Target: small ribosomal subunit protein uS8, from bacteria.

Target sequence: MSMQDLMSDFVARINNSILAKNNNCEVLKNNLVINVTNKLTKLGYFESFEIRERTVNVVINLNKIKKIKRMSKPGRRVYTSYSDIPKLFGGHGFYVLSTSKGVLTNIEANASKSGGELLFSIF

Starting minibinder sequence: MTAAELMRYYSVEQLAAHFALVRGVSVENLSVDAAVESMRELIPGASEADLAEFRRRFRRRFGQ

Predicted complex (target, then binder):
């Protein structure tokens, strides 16, 4: 387990559960993972989550999520201003960013003029 | 960012998809009134002119 990039581990575990058509996924916990999980639950990508001692148990809404693609990585972090967020080709899905105002979608980041780390896209 | 600027950056389809997602409904079930209210919530202080333009684009695209 890499203590330095639990977000990449989160993305990998969620994608593996989607491929297996298994809505139950347990991920390793840190503050960013909790905040991202909460945001994805509010957006309806997850049905629910339970915070445990060292993990978060996530119930994935398999009908709403096709894949997550990791953007920022420990070997190459991707930061962007609110005005430079890349467009998603085809107009489907959203970017998820870590900003000073919290975890936001690309549209929310644009609206609030908040830049930050481009964590992943979700389709 | 103003609502006008946001509408230049994102299509009405993308904005509607985001608003439907946040409201927990499908885009097909997102009313124009709900969509406009979502834009007002997203951009506090959005001008009535910008909101009227968003309403017009939404109606044109989704037939409401």

All structures were computed and every binding outcome was inferred from them; nothing was measured.

## Candidate 1: position 13

The first candidate changed E to R at position 13, in the binder's second helix. Predicted binding was essentially unaffected. The glutamate had no stable contact with the target, and the arginine only grazed target H92, which may explain why reversing the charge mattered so little. The starting design was retained.

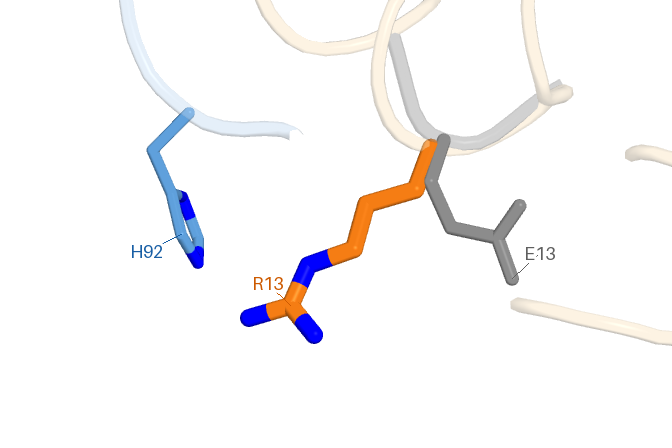
E to R at binder position 13 beside target H92, with the old side chain in gray, the new one in orange and the target in blue. Here and below, any dashes link polar atoms that lie close in one sampled model; the text counts only contacts that most of the models share.

## Candidate 2: positions 9, 21 and 22

Combining Y to E at position 9, L to A at position 21 and V to A at position 22 gave a predicted regression from the starting design. In the first helix, binder Y9 had hydrogen-bonded to the backbone of target I85 and rested against K87, whereas glutamate only brushed target N110. In the second helix, binder A21 kept just faint contacts where leucine had fitted against target L43, Y45 and F94. Position 22 was marginal with either residue. Lost hydrophobic packing plausibly contributed, but no single mutation could be blamed, and none was kept.

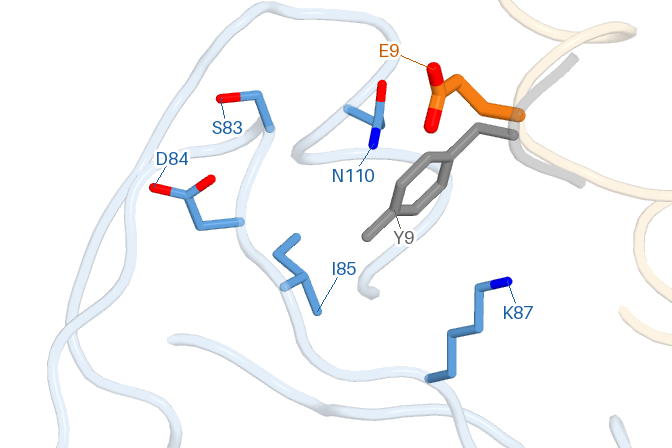
Y to E at binder position 9, with target S83, D84, I85, K87 and N110.

## Candidate 3: position 42

With L to I at position 42, in the third helix, the binder likely ranked alongside the starting design. Isoleucine preserved the contacts with target E108 and A111 and also reached I107, while binder H18 gained a hydrogen bond to target T105. These additions brought no clear predicted benefit, so leucine stayed.

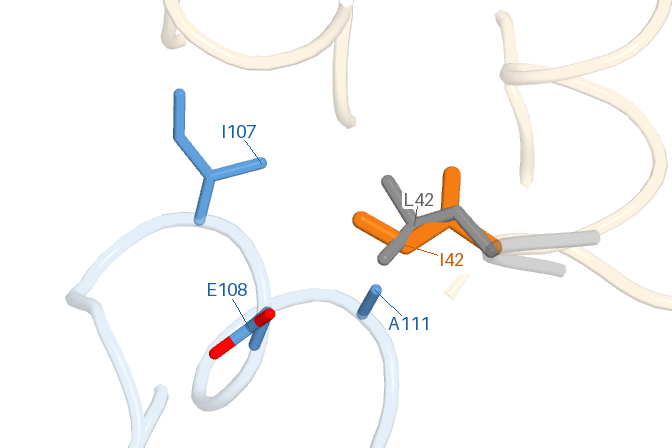
L to I at binder position 42, with target I107, E108 and A111.

## Candidate 4: position 18

H to S at position 18, in the second helix, was examined next. Predicted binding was greatly diminished. The histidine had lain against target F94, T105, I107 and E108, and with serine the binder could not be placed reliably on the target. Serine was probably too small to cover this partly hydrophobic patch. Histidine was retained.

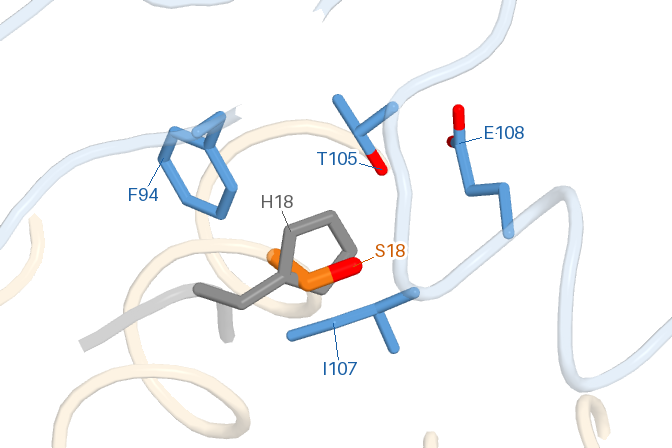
H to S at binder position 18, with target F94, T105, I107 and E108.

## Candidate 5: position 14

The mutation of Q to H at position 14 was a predicted improvement on the starting design. From the second helix, glutamine had contacted only target G91. Histidine also reached target L88 and F94 and hydrogen-bonded to the backbone of G93, suggesting that a ring with polar nitrogens suited this mix of nonpolar side chains and exposed backbone. Elsewhere, binder M1 formed a backbone-to-backbone hydrogen bond with target N110, which binder L6 now also touched. This became the best design so far.

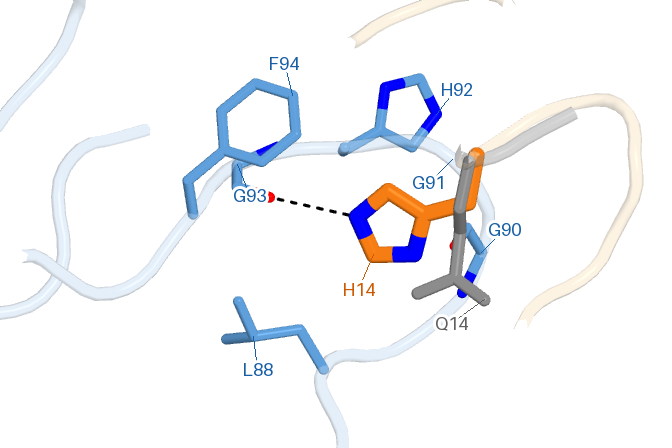
Q to H at binder position 14, with target L88, G91, G93 and F94 among the residues shown.

## Candidate 6: position 6

With L to K at position 6, in the first helix, the binder likely ranked far below the best design so far. Leucine had rested against target N110, and the lysine variant gave no dependable binding arrangement. Lysine may have put a charge where a nonpolar surface was needed, either at the interface or within the binder's fold. The mutation was dropped.

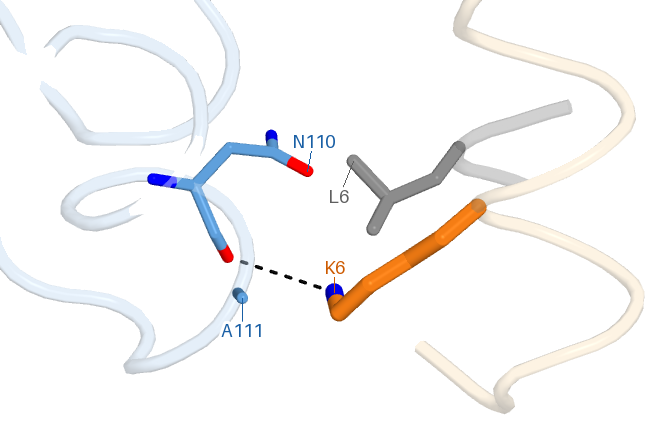
L to K at binder position 6, with target N110 and A111.

## Candidate 7: position 9

This candidate changed Y to N at position 9. Predicted binding was enhanced. The tyrosine's hydrogen bond to target I85 and its packing against K87 gave way to hydrogen bonds from the binder backbone to target K87 and from the new amide to target N110. Binder M1 and L6 gained contact with target A111, and binder M1 with target K113, although binder M1 and Y10 lost hydrogen bonds. Amides can both donate and accept hydrogen bonds, so pairing the two asparagines plausibly helped. The mutation was carried forward.

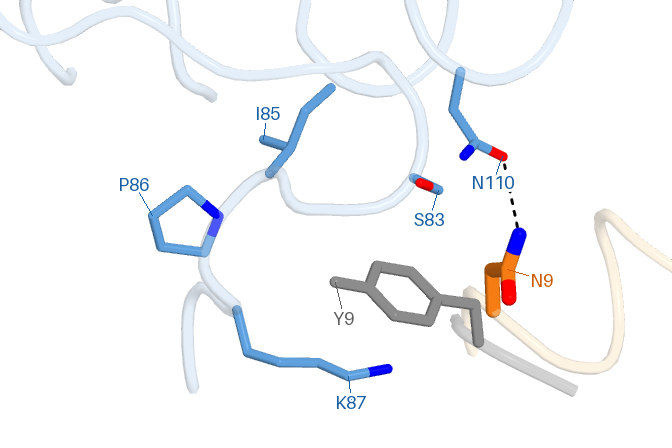
Y to N at binder position 9, with target S83, I85, P86, K87 and N110.

## Candidate 8: positions 6, 13 and 15

Together, L to V at position 6, E to F at position 13 and L to K at position 15 produced a large predicted regression from the best design so far. Binder L6 had contacted target A111, binder L15 in the second helix had contacted target I107, and position 13 had no steady partner. The variant's placement was too uncertain to assign new contacts. A charge beside hydrophobic I107 on the target was one possible cause, but the effects were not separated. All three mutations were discarded.

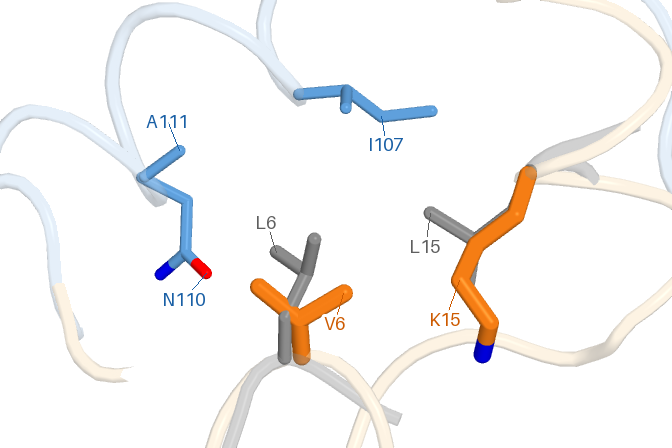
L to V at binder position 6 and L to K at position 15, overlaid on the earlier design's pose, with target I107, N110 and A111.

## Candidate 9: position 13

With E to T at position 13, the binder was predicted to rank level with the best design so far. Neither residue made lasting contact with the target, consistent with a position at the margin of the interface. The mutation was not adopted.

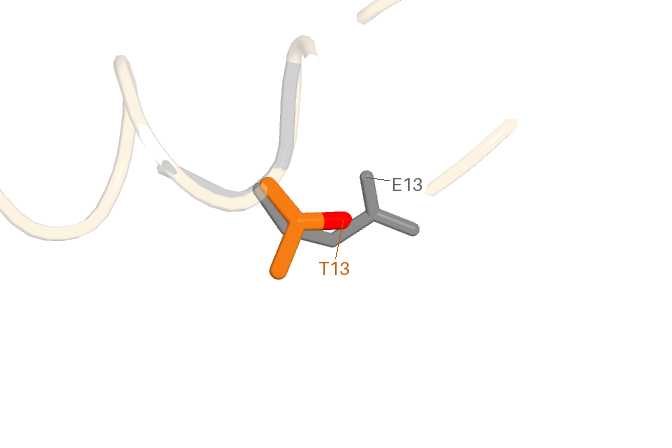
E to T at binder position 13, with no target residue near enough to be drawn.

## Candidate 10: position 10

Y to L at position 10, in the loop after the first helix, was then examined. Modelled binding was sharply diminished. Leucine still touched target I107 and N110, but binder L15 lost its contact with target I107, while binder N9 gained packing against target N110. The broad tyrosine ring may have seated this region in a way that a smaller aliphatic group could not. Tyrosine was kept.

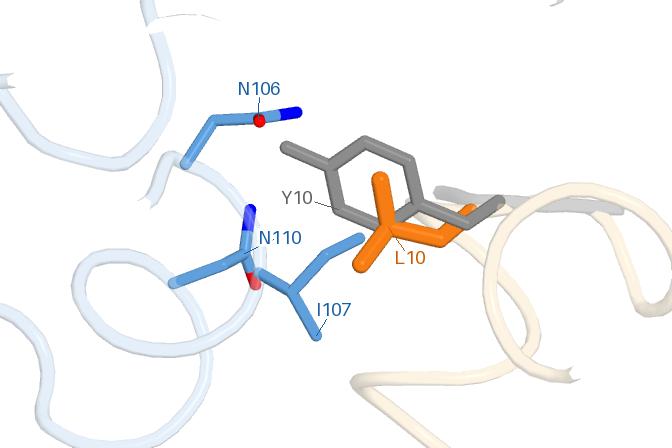
Y to L at binder position 10, with target N106, I107 and N110.

## Candidate 11: position 18

The mutation of H to Y at position 18 brought no clear predicted change from the best design so far. Tyrosine covered the same target residues, F94, T105, I107 and E108, and hydrogen-bonded to E108 instead of T105. Binder L6 lost contact with target A111, and binder H14 with target I107. Set against the serine result, this suggested that the site needed a ring-sized side chain rather than histidine specifically. Histidine remained.

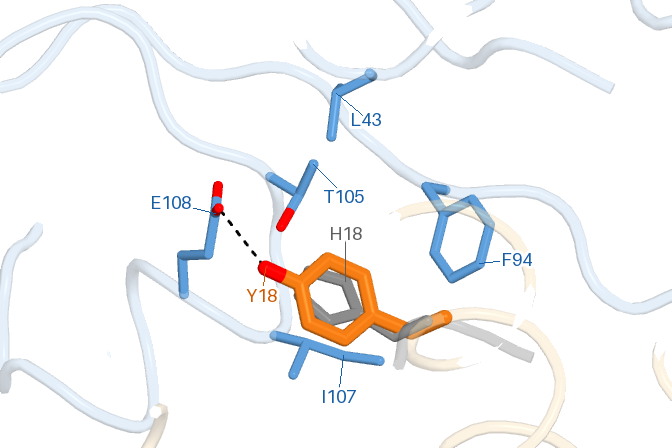
H to Y at binder position 18, with target L43, F94, T105, I107 and E108.

## Candidate 12: position 21

With L to S at position 21, the binder likely ranked below the best design so far. Serine still touched target L43 and formed a hydrogen bond to K64, but gave up the aromatic rings of Y45 and F94. Binder H14 also lost contact with target F94 and I107. The new polar interaction apparently did not repay the lost hydrophobic packing, in line with the earlier candidate that included alanine here. Leucine was retained.

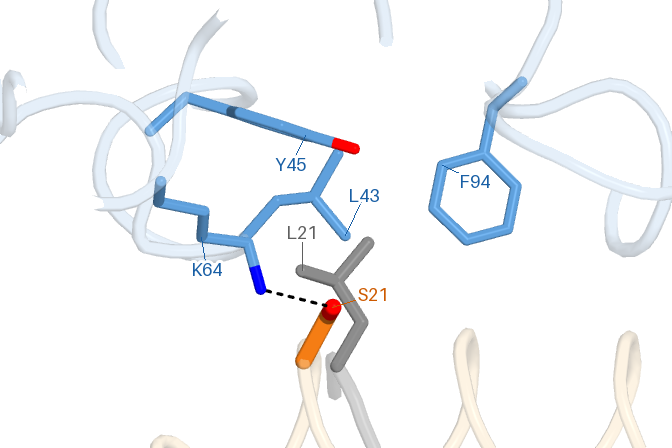
L to S at binder position 21, with target L43, Y45, K64 and F94.

## Candidate 13: position 9

This candidate changed N to R at position 9. Predicted binding was diminished. The longer arginine hydrogen-bonded to the backbone of target S83, replacing the asparagine's bonds to target K87 and N110. Binder Y10 regained hydrogen bonds to target N106 and N110, while binder L6 and H14 lost some packing. Where the bonds formed seemed to matter more than simply having them, and asparagine stayed.

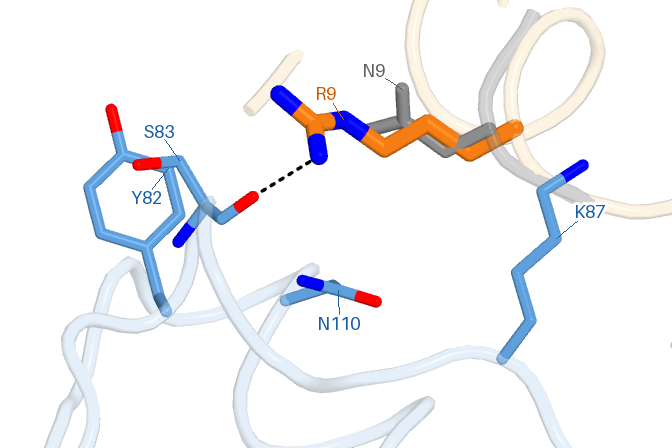
N to R at binder position 9, with target Y82, S83, K87 and N110.

## Candidate 14: positions 13, 14 and 42

Combining E to R at position 13, H to E at position 14 and L to I at position 42 gave a predicted improvement on the best design so far. Binder R13 only skimmed target G91 and H92, and binder I42 added target I107 to its contacts. Binder E14 lost the histidine's hydrogen bond to target G93 and kept only light contact with F94 and I107. The contacts did not explain the gain. The mutations at positions 13 and 42 had each been neutral alone, but in an earlier design, so position 14 could not be given the credit. All three were carried forward.

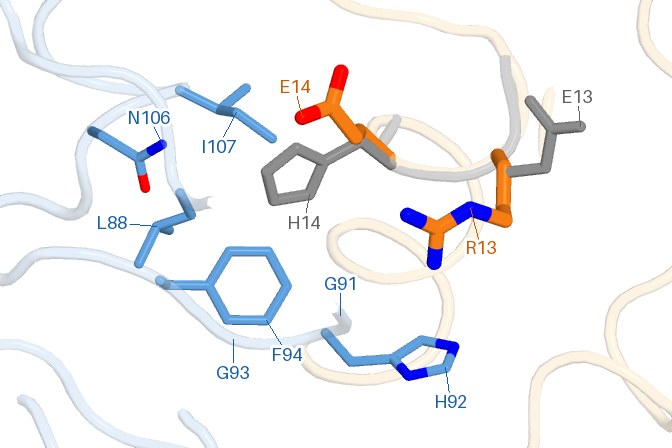
H to E at binder position 14 and E to R at position 13, with target residues including G91, H92, G93, F94 and I107.

## Candidate 15: position 43

With I to F at position 43, in the loop after the third helix, the binder was predicted to rank far below the best design so far. Phenylalanine touched target A111 as isoleucine had, but neighbouring binder I42 lost its contacts with target I107, E108 and A111. The bulkier ring probably pushed the end of the helix away from the target. The mutation was rejected.

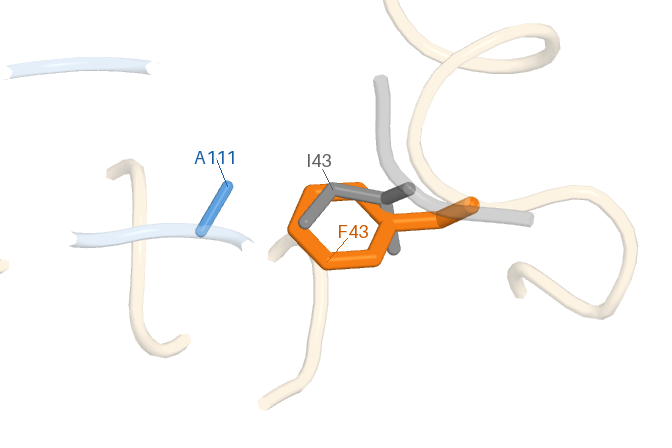
I to F at binder position 43, with target A111.

## Candidate 16: position 10

Y to R at position 10 was examined next. Computed binding was greatly diminished. Arginine maintained contact with target I107 and N110, but binder N9 lost its hydrogen bond to target N110. As with leucine, touching the same residues was not enough, which suggested that the tyrosine's shape supported the contacts of its neighbours. Tyrosine again stayed.

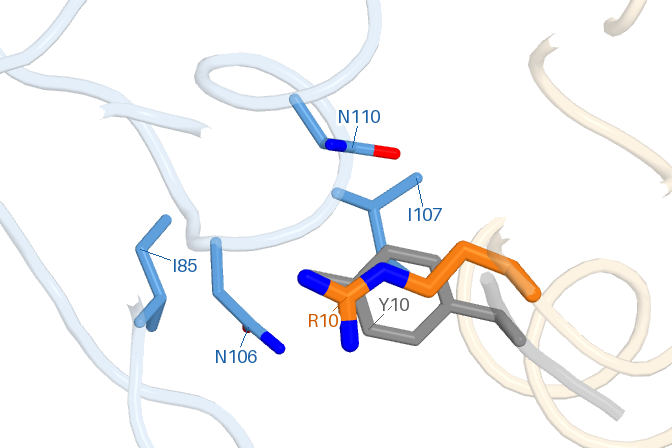
Y to R at binder position 10, with target I85, N106, I107 and N110.

## Candidate 17: position 9

The mutation of N to F at position 9 was a large predicted regression from the best design so far. The backbone hydrogen bond to target K87 survived and the ring leaned on target S83, but phenylalanine had no polar group to offer target N110. Binder Y10 bonded to that residue instead, apparently without compensating, as in the candidate with arginine at position 9. Asparagine was retained.

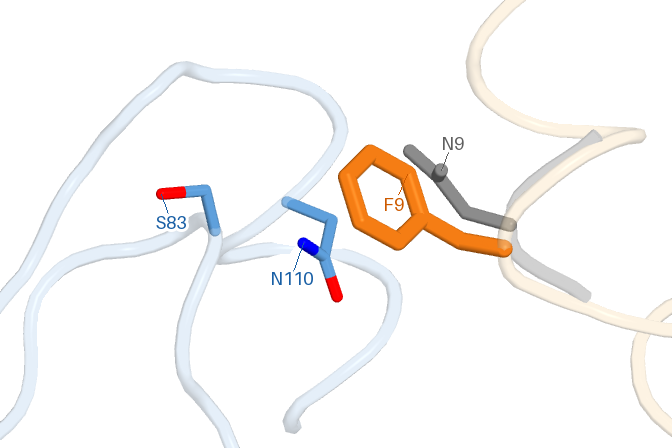
N to F at binder position 9, with target S83 and N110.

## Final design

Candidate 14 was the best overall and was predicted to bind far better than the starting design. Relative to the start, it carried Y to N at position 9, E to R at position 13, Q to E at position 14 (by way of H) and L to I at position 42. Its interface was modelled with confidence.

Final sequence: MTAAELMRNYSVRELAAHFALVRGVSVENLSVDAAVESMREIIPGASEADLAEFRRRFRRRFGQ

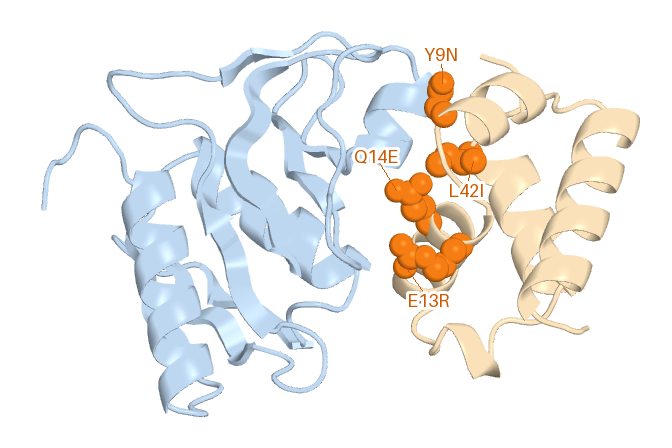
The whole final complex, with the target in pale blue, the binder in pale orange and the side chains that differ from the start as orange spheres.

## What the predictions favored

The predictions favored a binder that covered the target helix bearing I107, N110 and A111, along with the hydrophobic patch of L43, Y45 and F94. Binder Y10, L15, H18 and I42 surrounded target I107, binder M1, L6 and I43 met target A111, and binder L21 covered the patch.

On the binder, the preferred side chains were a short amide at position 9 to bond with target N110, tyrosine at 10, a ring such as histidine or tyrosine at 18, and leucine at 21. Aliphatic residues suited positions 6, 15, 42 and 43, although position 15 was changed only in combination. Position 13 tolerated varied chemistry. At position 14, histidine outranked glutamine, and glutamate was seen only alongside other mutations.

The predictions argued against serine at positions 18 and 21, lysine at 6 and possibly 15, leucine or arginine at 10, large side chains at 9, and phenylalanine at 43. A new hydrogen bond or a preserved contact was often not enough when neighbouring binder residues lost their hold on the target.